The target was the thiamine biosynthesis protein ThiS from Campylobacter.

Target sequence: MKIKINGEFAEVSEGLSVFEYLEQNGFCLDRVAVEKDGEILSKTLWKATNLSDGKSYEIVEFVGGG

Starting antibody Fv, with heavy (HC) and light (LC) chains each numbered sequentially: VH: QVQLVQSGAEVKKPGASVKVSCKASGYTSKIEESNWMRQAPGQGLEWMGWIMVYNSDTKYADKFQGRVTFTLDTSISTAYMELSRLRSDDTAVYYCARHISVGKRFKPYWGQGTLVTVSS VL: DVVMTQSPLSLPVTLGQPASISCRSSQSLLASNGNNYLHWYLQKPGQSPQLLIYKASNRDSGVPDRFSGSGSGTDFTLKISRVEAEDVGVYYCMQSLGSTSTFGQGTKLEIK

Modelled complex:
Amino acid sequence: MKIKINGEFAEVSEGLSVFEYLEQNGFCLDRVAVEKDGEILSKTLWKATNLSDGKSYEIVEFVGGG
Amino acid sequence: QVQLVQSGAEVKKPGASVKVSCKASGYTSKIEESNWMRQAPGQGLEWMGWIMVYNSDTKYADKFQGRVTFTLDTSISTAYMELSRLRSDDTAVYYCARHISVGKRFKPYWGQGTLVTVSS
Amino acid sequence: DVVMTQSPLSLPVTLGQPASISCRSSQSLLASNGNNYLHWYLQKPGQSPQLLIYKASNRDSGVPDRFSGSGSGTDFTLKISRVEAEDVGVYYCMQSLGSTSTFGQGTKLEIK
Repeated sequence: MKIKINGEFAEVSEGLSVFEYLEQNGFCLDRVAVEKDGEILSKTLWKATNLSDGKSYEIVEFVGGG
Repeated sequence: QVQLVQSGAEVKKPGASVKVSCKASGYTSKIEESNWMRQAPGQGLEWMGWIMVYNSDTKYADKFQGRVTFTLDTSISTAYMELSRLRSDDTAVYYCARHISVGKRFKPYWGQGTLVTVSS
Repeated sequence: DVVMTQSPLSLPVTLGQPASISCRSSQSLLASNGNNYLHWYLQKPGQSPQLLIYKASNRDSGVPDRFSGSGSGTDFTLKISRVEAEDVGVYYCMQSLGSTSTFGQGTKLEIK
């Protein structure tokens, strides 16, 4: 299925969780945040939340160390 | 425009603690990270750790684990770094910074630095 | 911990000439998403550090295009095509692949 992530469409498997998407795409889980339709999705919900058609996701990376 | 303003210079004796503040002003996103670095005189930058503003999660560099604590006061948009059991080699300029990346956008902000001098 | 090694540590350059700074990491900084979590900073005399390049090759907003970053995995390069007087300062590479960050030792760029 196609879902909107950071303003671009991505092809993902049905039933893929937010956690699995982040892991498969090599994100450092300690240093990211996820917004679902403009609202923060708690880290504790990532495994229980599947990526959905018609929803918009923003993955915010924290590039440490200035 | 976001601006990070740090508290003023401090002079401390060995064994004391210091608490440096970092206040954000201007428009900010609701998702933020505050990193802390230091730079001893004539030396390079050293990362101390980060605190996530939205959930208060922390990570400390191993060198500072047990001596440094990061805290937040979100009501005044301020992050704090407290370093305890100070030694003379803790003399440095301490920086806060906020670096985020959203897709292809990147927004790095630094505080002006806070000189902490540890001397007897 | 990931060790970041810069060379040279001191870089005297004639105005208008190119400069090149190397950064090597003890572990690959390439993530499975295709990004290299390696960044370049400049600290001008008396100033806070400022970001130049993020994720190996992306210039930050407002950074002149005479600055470019390249490399992947463990070996990275910052190039300045024509050095100008305002480029004087200390250049740092920094990794942010995992939960921690590590700076290189710094490269002091000076005008001959």

All structures and binding outcomes here were predicted by computer, and none was measured.

The first variant combined F to T at HC position 106 with S to A at LC position 96, and was predicted to bind more tightly than the start. HC F106 had rested against target V63, whereas the smaller, polar threonine hydrogen-bonded to the backbone of target E61 and lay against F62. LC position 96 only grazed the target before and after. The new hydrogen bond may have contributed, but the mutations were not tested separately. Both were carried forward in the reference, the best design so far.

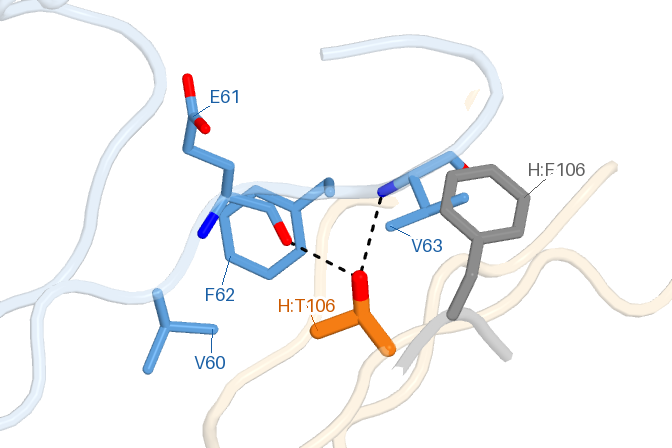
F to T at HC position 106 near target V60, E61, F62 and V63, with the old binder laid onto the new pose, the old side chain gray, the new one orange and the target blue. Each close-up shows one of several predicted models, with close polar atoms joined by dashes; the text counts only contacts that most of the models share.

Changing E to N at HC position 32 and K to R at LC position 55 decreased predicted affinity. HC position 32 still only brushed target F62, and the arginine kept the lysine's salt bridge to target E61, so the local contacts explained little. Elsewhere, LC L51 lost its contact with target G64, and the backbone of LC T100 lost its hydrogen bond to target R31.

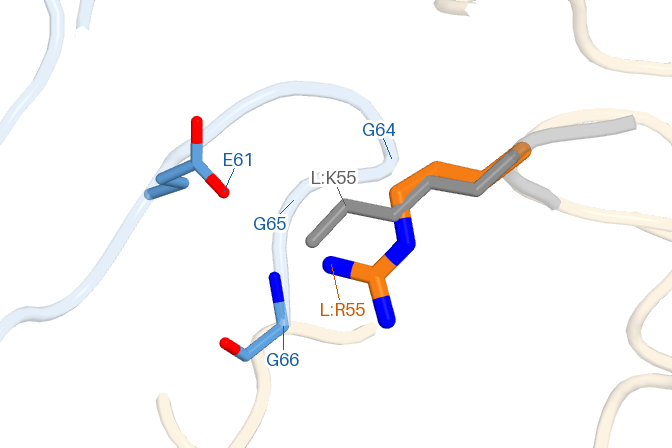
K to R at LC position 55, with target E61 and G64 to G66.

H to E at HC position 99 left predicted binding about the same. The histidine had touched target F62 and G64. Glutamate kept those contacts, reached V63 and hydrogen-bonded to the target backbone at V63, G64 and G65. A carboxylate suits exposed backbone amides, but the cost of taking it out of water may have offset the new bonds. The reference stayed as it was.

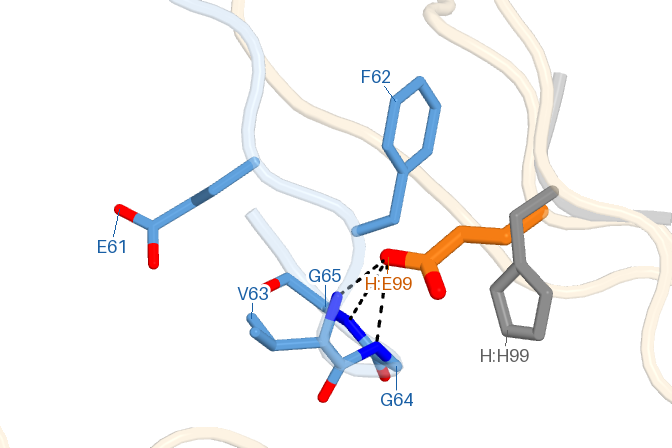
H to E at HC position 99, beside target E61 to G65.

The pairing of S to F at LC position 32 with A to H at LC position 96 was computed to be unfavorable. LC S32 had hydrogen-bonded to the backbone of target Q24 and G26, which a phenylalanine side chain cannot do. The histidine gained hydrogen bonds to target R31 and the F62 backbone, and also lay against V63. Either the lost serine bonds or the added bulk could have outweighed those gains.

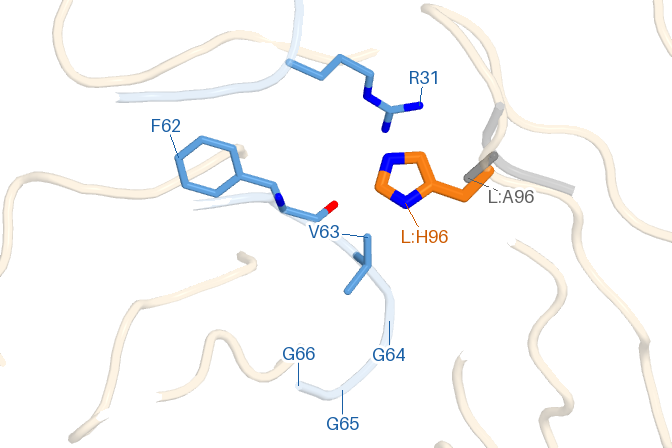
A to H at LC position 96, with target R31 and F62 to G66.

N to Y at HC position 35, together with P to W at HC position 108, was predicted to destabilize the complex greatly. HC N35 had made only a glancing contact with target R31, and HC P108 had no consistent target partner. The variant could not be placed reliably on the target, so crowding by the two large rings was only a possible explanation.

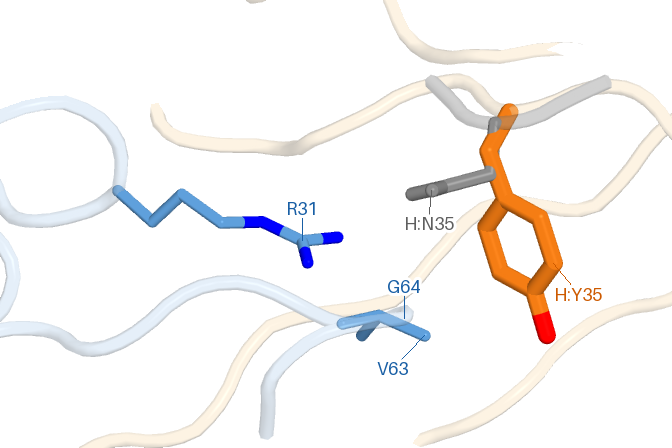
N to Y at HC position 35, with target R31, V63 and G64.

With E to L at HC position 32, predicted affinity decreased sharply. The glutamate had scarcely touched target F62, and the variant gave no dependable bound structure. The contacts did not explain so large an effect, though the glutamate may have supported the shape of its own loop, CDR-H1.

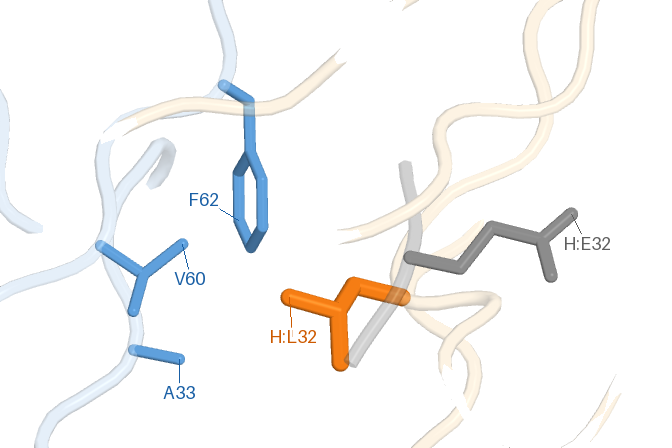
E to L at HC position 32, near target A33, V60 and F62.

A variant with I to N at HC position 31 and Y to W at LC position 54 was predicted to bind more weakly. The isoleucine had nestled against target E35, I40, V60 and F62. Asparagine hydrogen-bonded to E35 but no longer reached V60, plausibly a poor trade on a largely hydrophobic patch. The tryptophan met target G65 and G66 while LC L51 lost target G64, so either mutation could have contributed.

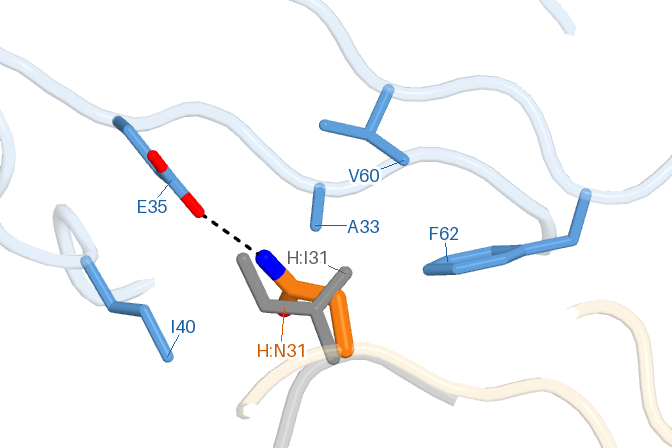
I to N at HC position 31, among target A33, E35, I40, V60 and F62.

Y to F at HC position 54 plus S to G at LC position 101 was expected to hurt binding. Each mutation removed a hydroxyl and a hydrogen bond: HC Y54 had bonded to the backbone of target V32, and LC S101 to target R31. Phenylalanine kept the contacts with target A33 and I40 and added F62, but this apparently did not make up for the polar losses, which included a salt bridge from HC D57 to target K43.

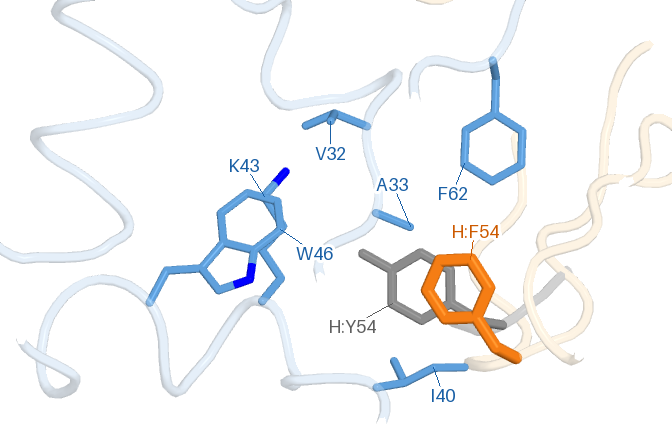
Y to F at HC position 54, with target V32, A33, I40, K43, W46 and F62.

Predicted affinity decreased when E to L at HC position 33 was combined with T to S at HC position 106. Leucine gave up the glutamate's salt bridge to target R31, while staying on F62 and reaching G66. Serine also stayed on target F62, but the threonine's hydrogen bond to the E61 backbone gave way to a backbone-to-backbone bond with V63. HC W50 and M52 both came away from target R31. The loss could not be assigned to one mutation.

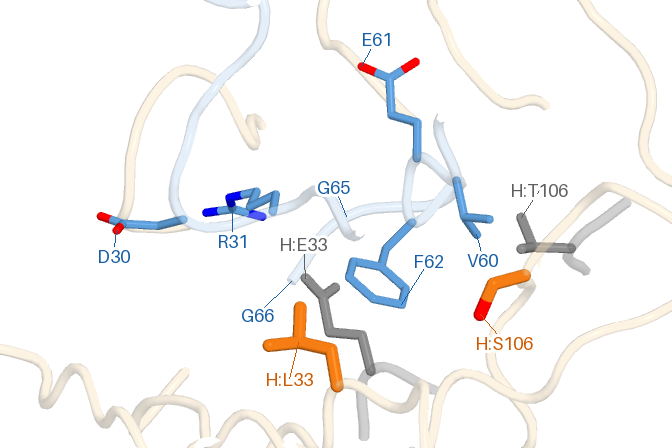
T to S at HC position 106 and E to L at HC position 33, with target R31, E61, F62, G66 and their neighbors.

On its own, N to Y at HC position 35 was computed to be unfavorable. Where asparagine had grazed target R31, tyrosine lay against target G65 and G66. Meanwhile R31 lost its salt bridge with HC E33 and its contacts with HC W50 and M52, suggesting that the ring reached the target's tail at the expense of the fit nearby.

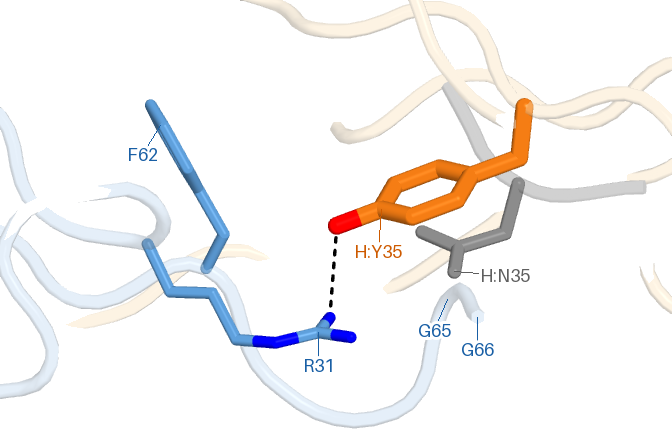
N to Y at HC position 35, with target R31, F62, G65 and G66.

E to L at HC position 32, now with S to A at LC position 32, was predicted to destabilize the complex. The leucine settled against target F62, but neighboring HC I31 lost target I40, V60 and F62, consistent with a disturbed CDR-H1. Alanine also lacked the hydroxyl that had tied LC S32 to the backbone of target Q24 and G26.

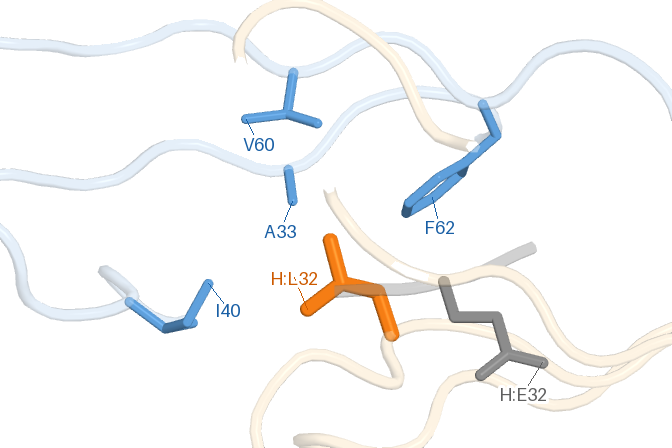
E to L at HC position 32, with target A33, I40, V60 and F62.

The variant carrying W to E at HC position 50 was predicted to bind far more weakly. Tryptophan had laid its broad ring against target D30 and R31. Glutamate formed a salt bridge with R31 instead, while HC M52 lost that residue and HC D57 lost its salt bridge to target K43. A complementary charge seemed a poor substitute for an aromatic surface here.

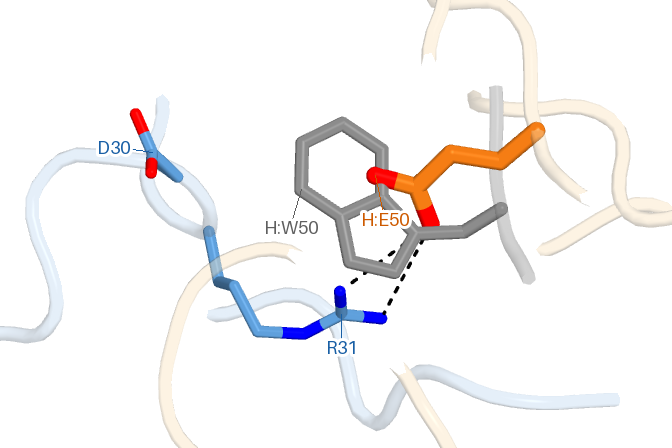
W to E at HC position 50, beside target D30 and R31.

P to Q at HC position 108 was expected to hurt binding severely. Neither residue touched the target consistently, so the effect was probably indirect. Proline restricts the backbone and may have held CDR-H3 in shape. In keeping with that, HC T106 lost its hydrogen bond to the backbone of target E61, and farther away LC S99 lost its bond to target D30.

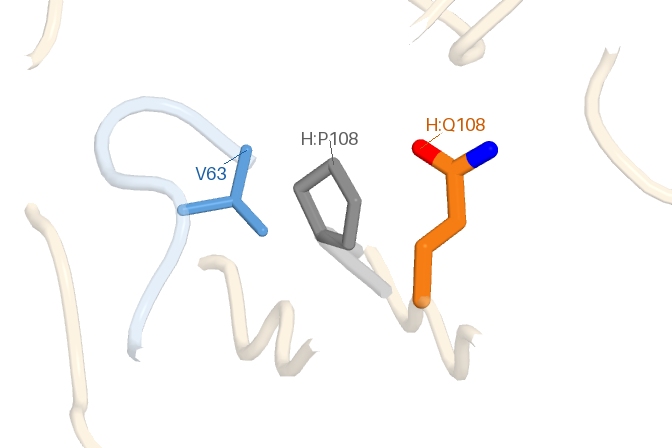
P to Q at HC position 108, with target V63.

W to F at HC position 50, together with H to E at HC position 99, was predicted to stabilize the complex. Phenylalanine preserved the aromatic contact with target D30 and R31, and glutamate added hydrogen bonds to the backbone of target V63 and G64. The target's tail also gained contacts with HC N35, HC P108 and LC Y41, although HC T106 lost its bond to target E61. Since the glutamate alone had been neutral, the smaller ring may have helped the tail settle, but it was never tested by itself. Both mutations entered the reference.

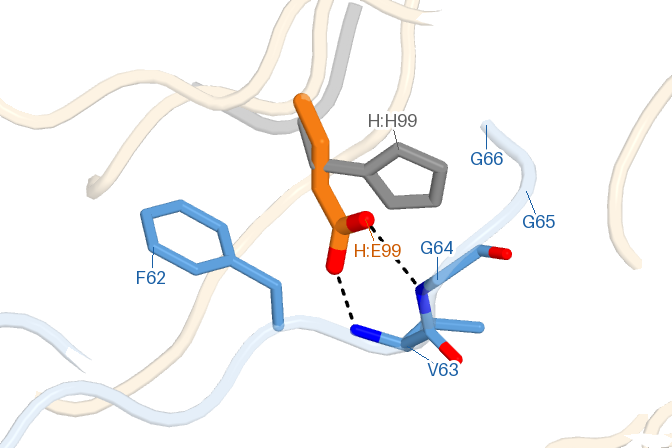
H to E at HC position 99, along target F62 to G66.

I to W at HC position 31 was computed to be strongly unfavorable. Tryptophan touched the same target residues as isoleucine (E35, I40, V60 and F62) and added A33, while HC K30 gained a salt bridge to target E35. These contacts did not account for the result; the large ring may have fitted the patch only with strain.

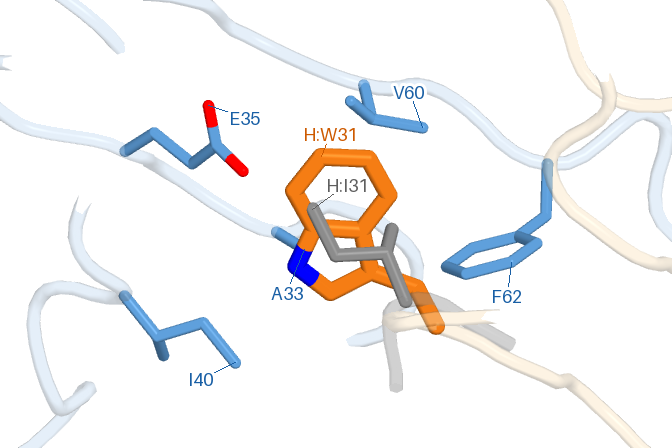
I to W at HC position 31, among target A33, E35, I40, V60 and F62.

With E to L at HC position 33 as the only mutation, predicted affinity increased. Leucine kept the contact with target F62 and gave up the salt bridge to R31, while HC N35 and W47 gained hydrogen bonds to the backbone of target G65 and G64, respectively. Removing a charge may have been useful now that HC E99 also lay against target F62. The earlier, unfavorable variant with this leucine had differed at HC positions 50, 99 and 106, so the benefit may have depended on its surroundings. This variant became the reference.

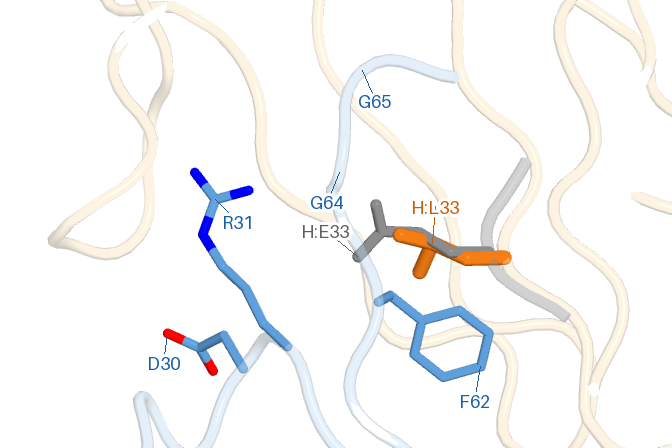
E to L at HC position 33, with target D30, R31, F62, G64 and G65.

L to M at HC position 33 and K to G at HC position 104 together made little difference to predicted affinity. Methionine, also hydrophobic, lay against target F62 as leucine had. Glycine lost the lysine's contact with target N6 and its backbone hydrogen bond with target E61, perhaps balanced by a restored salt bridge from HC D57 to target K43. Neither mutation was kept.

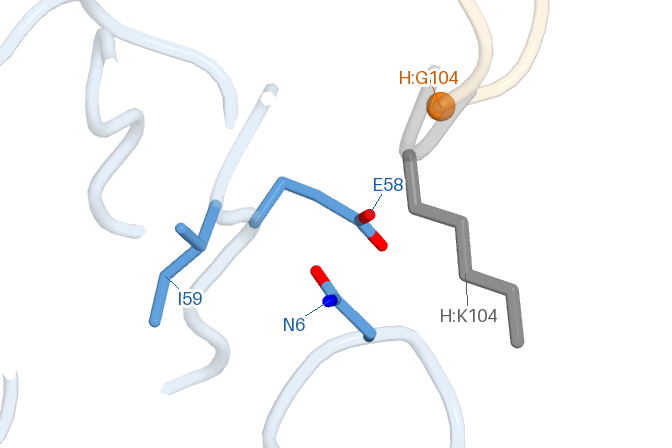
K to G at HC position 104, near target N6, E58 and I59.

A variant with N to K at HC position 55 and E to T at HC position 99 was predicted to bind much more weakly. HC N55 had only skimmed target K43, and lysine found no consistent partner. HC E99 had hydrogen-bonded to the target backbone from V63 through G66, whereas the shorter threonine kept only the contact with F62. Losing that network was the likelier cause, although a positive charge placed near target K43 could also have contributed.

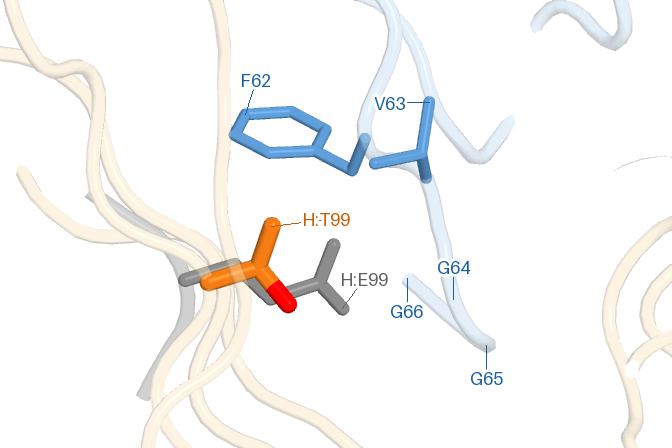
E to T at HC position 99, along target F62 to G66.

The best design overall carried E to L at HC position 33, W to F at HC position 50, H to E at HC position 99, F to T at HC position 106 and S to A at LC position 96. It was predicted to bind far more tightly than the start, with moderate confidence in the modelled interface.

Its sequence: VH: QVQLVQSGAEVKKPGASVKVSCKASGYTSKIELSNWMRQAPGQGLEWMGFIMVYNSDTKYADKFQGRVTFTLDTSISTAYMELSRLRSDDTAVYYCAREISVGKRTKPYWGQGTLVTVSS VL: DVVMTQSPLSLPVTLGQPASISCRSSQSLLASNGNNYLHWYLQKPGQSPQLLIYKASNRDSGVPDRFSGSGSGTDFTLKISRVEAEDVGVYYCMQALGSTSTFGQGTKLEIK

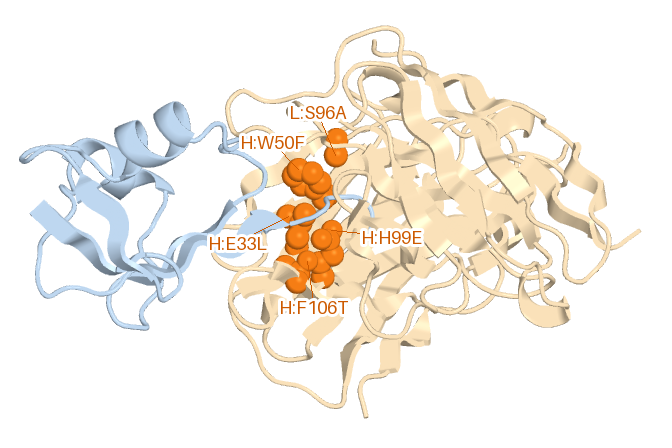
The whole final complex, with the target pale blue, the binder pale orange and the side chains that differ from the start as orange spheres.

Overall, the predictions favored a binder that held the target's tail, V63 to G66, by its backbone. Glutamate at HC position 99 did this with HC N35, HC W47 and LC Y41, though it came with a gain only alongside phenylalanine at HC position 50, which kept an aromatic face against target R31. Around target F62, the favored side chains were moderate in size: isoleucine at HC position 31, leucine or methionine at HC position 33 once HC F50 and E99 were present, and threonine at HC position 106, which arrived with LC A96. Polar contacts completed the site, with LC Y37 and K55 on target E61, HC K59 and LC S99 on target D30, and LC S101 on target R31.

The predictions argued against tryptophan at HC position 31, tyrosine at HC position 35 and glutamate at HC position 50. Paired mutations that shortened HC E99 or removed the hydroxyls of HC Y54, LC S32 or LC S101 also fared poorly. HC E32 and P108 were best left in place despite little direct contact, and extra contacts or a new salt bridge did not by themselves mean tighter predicted binding.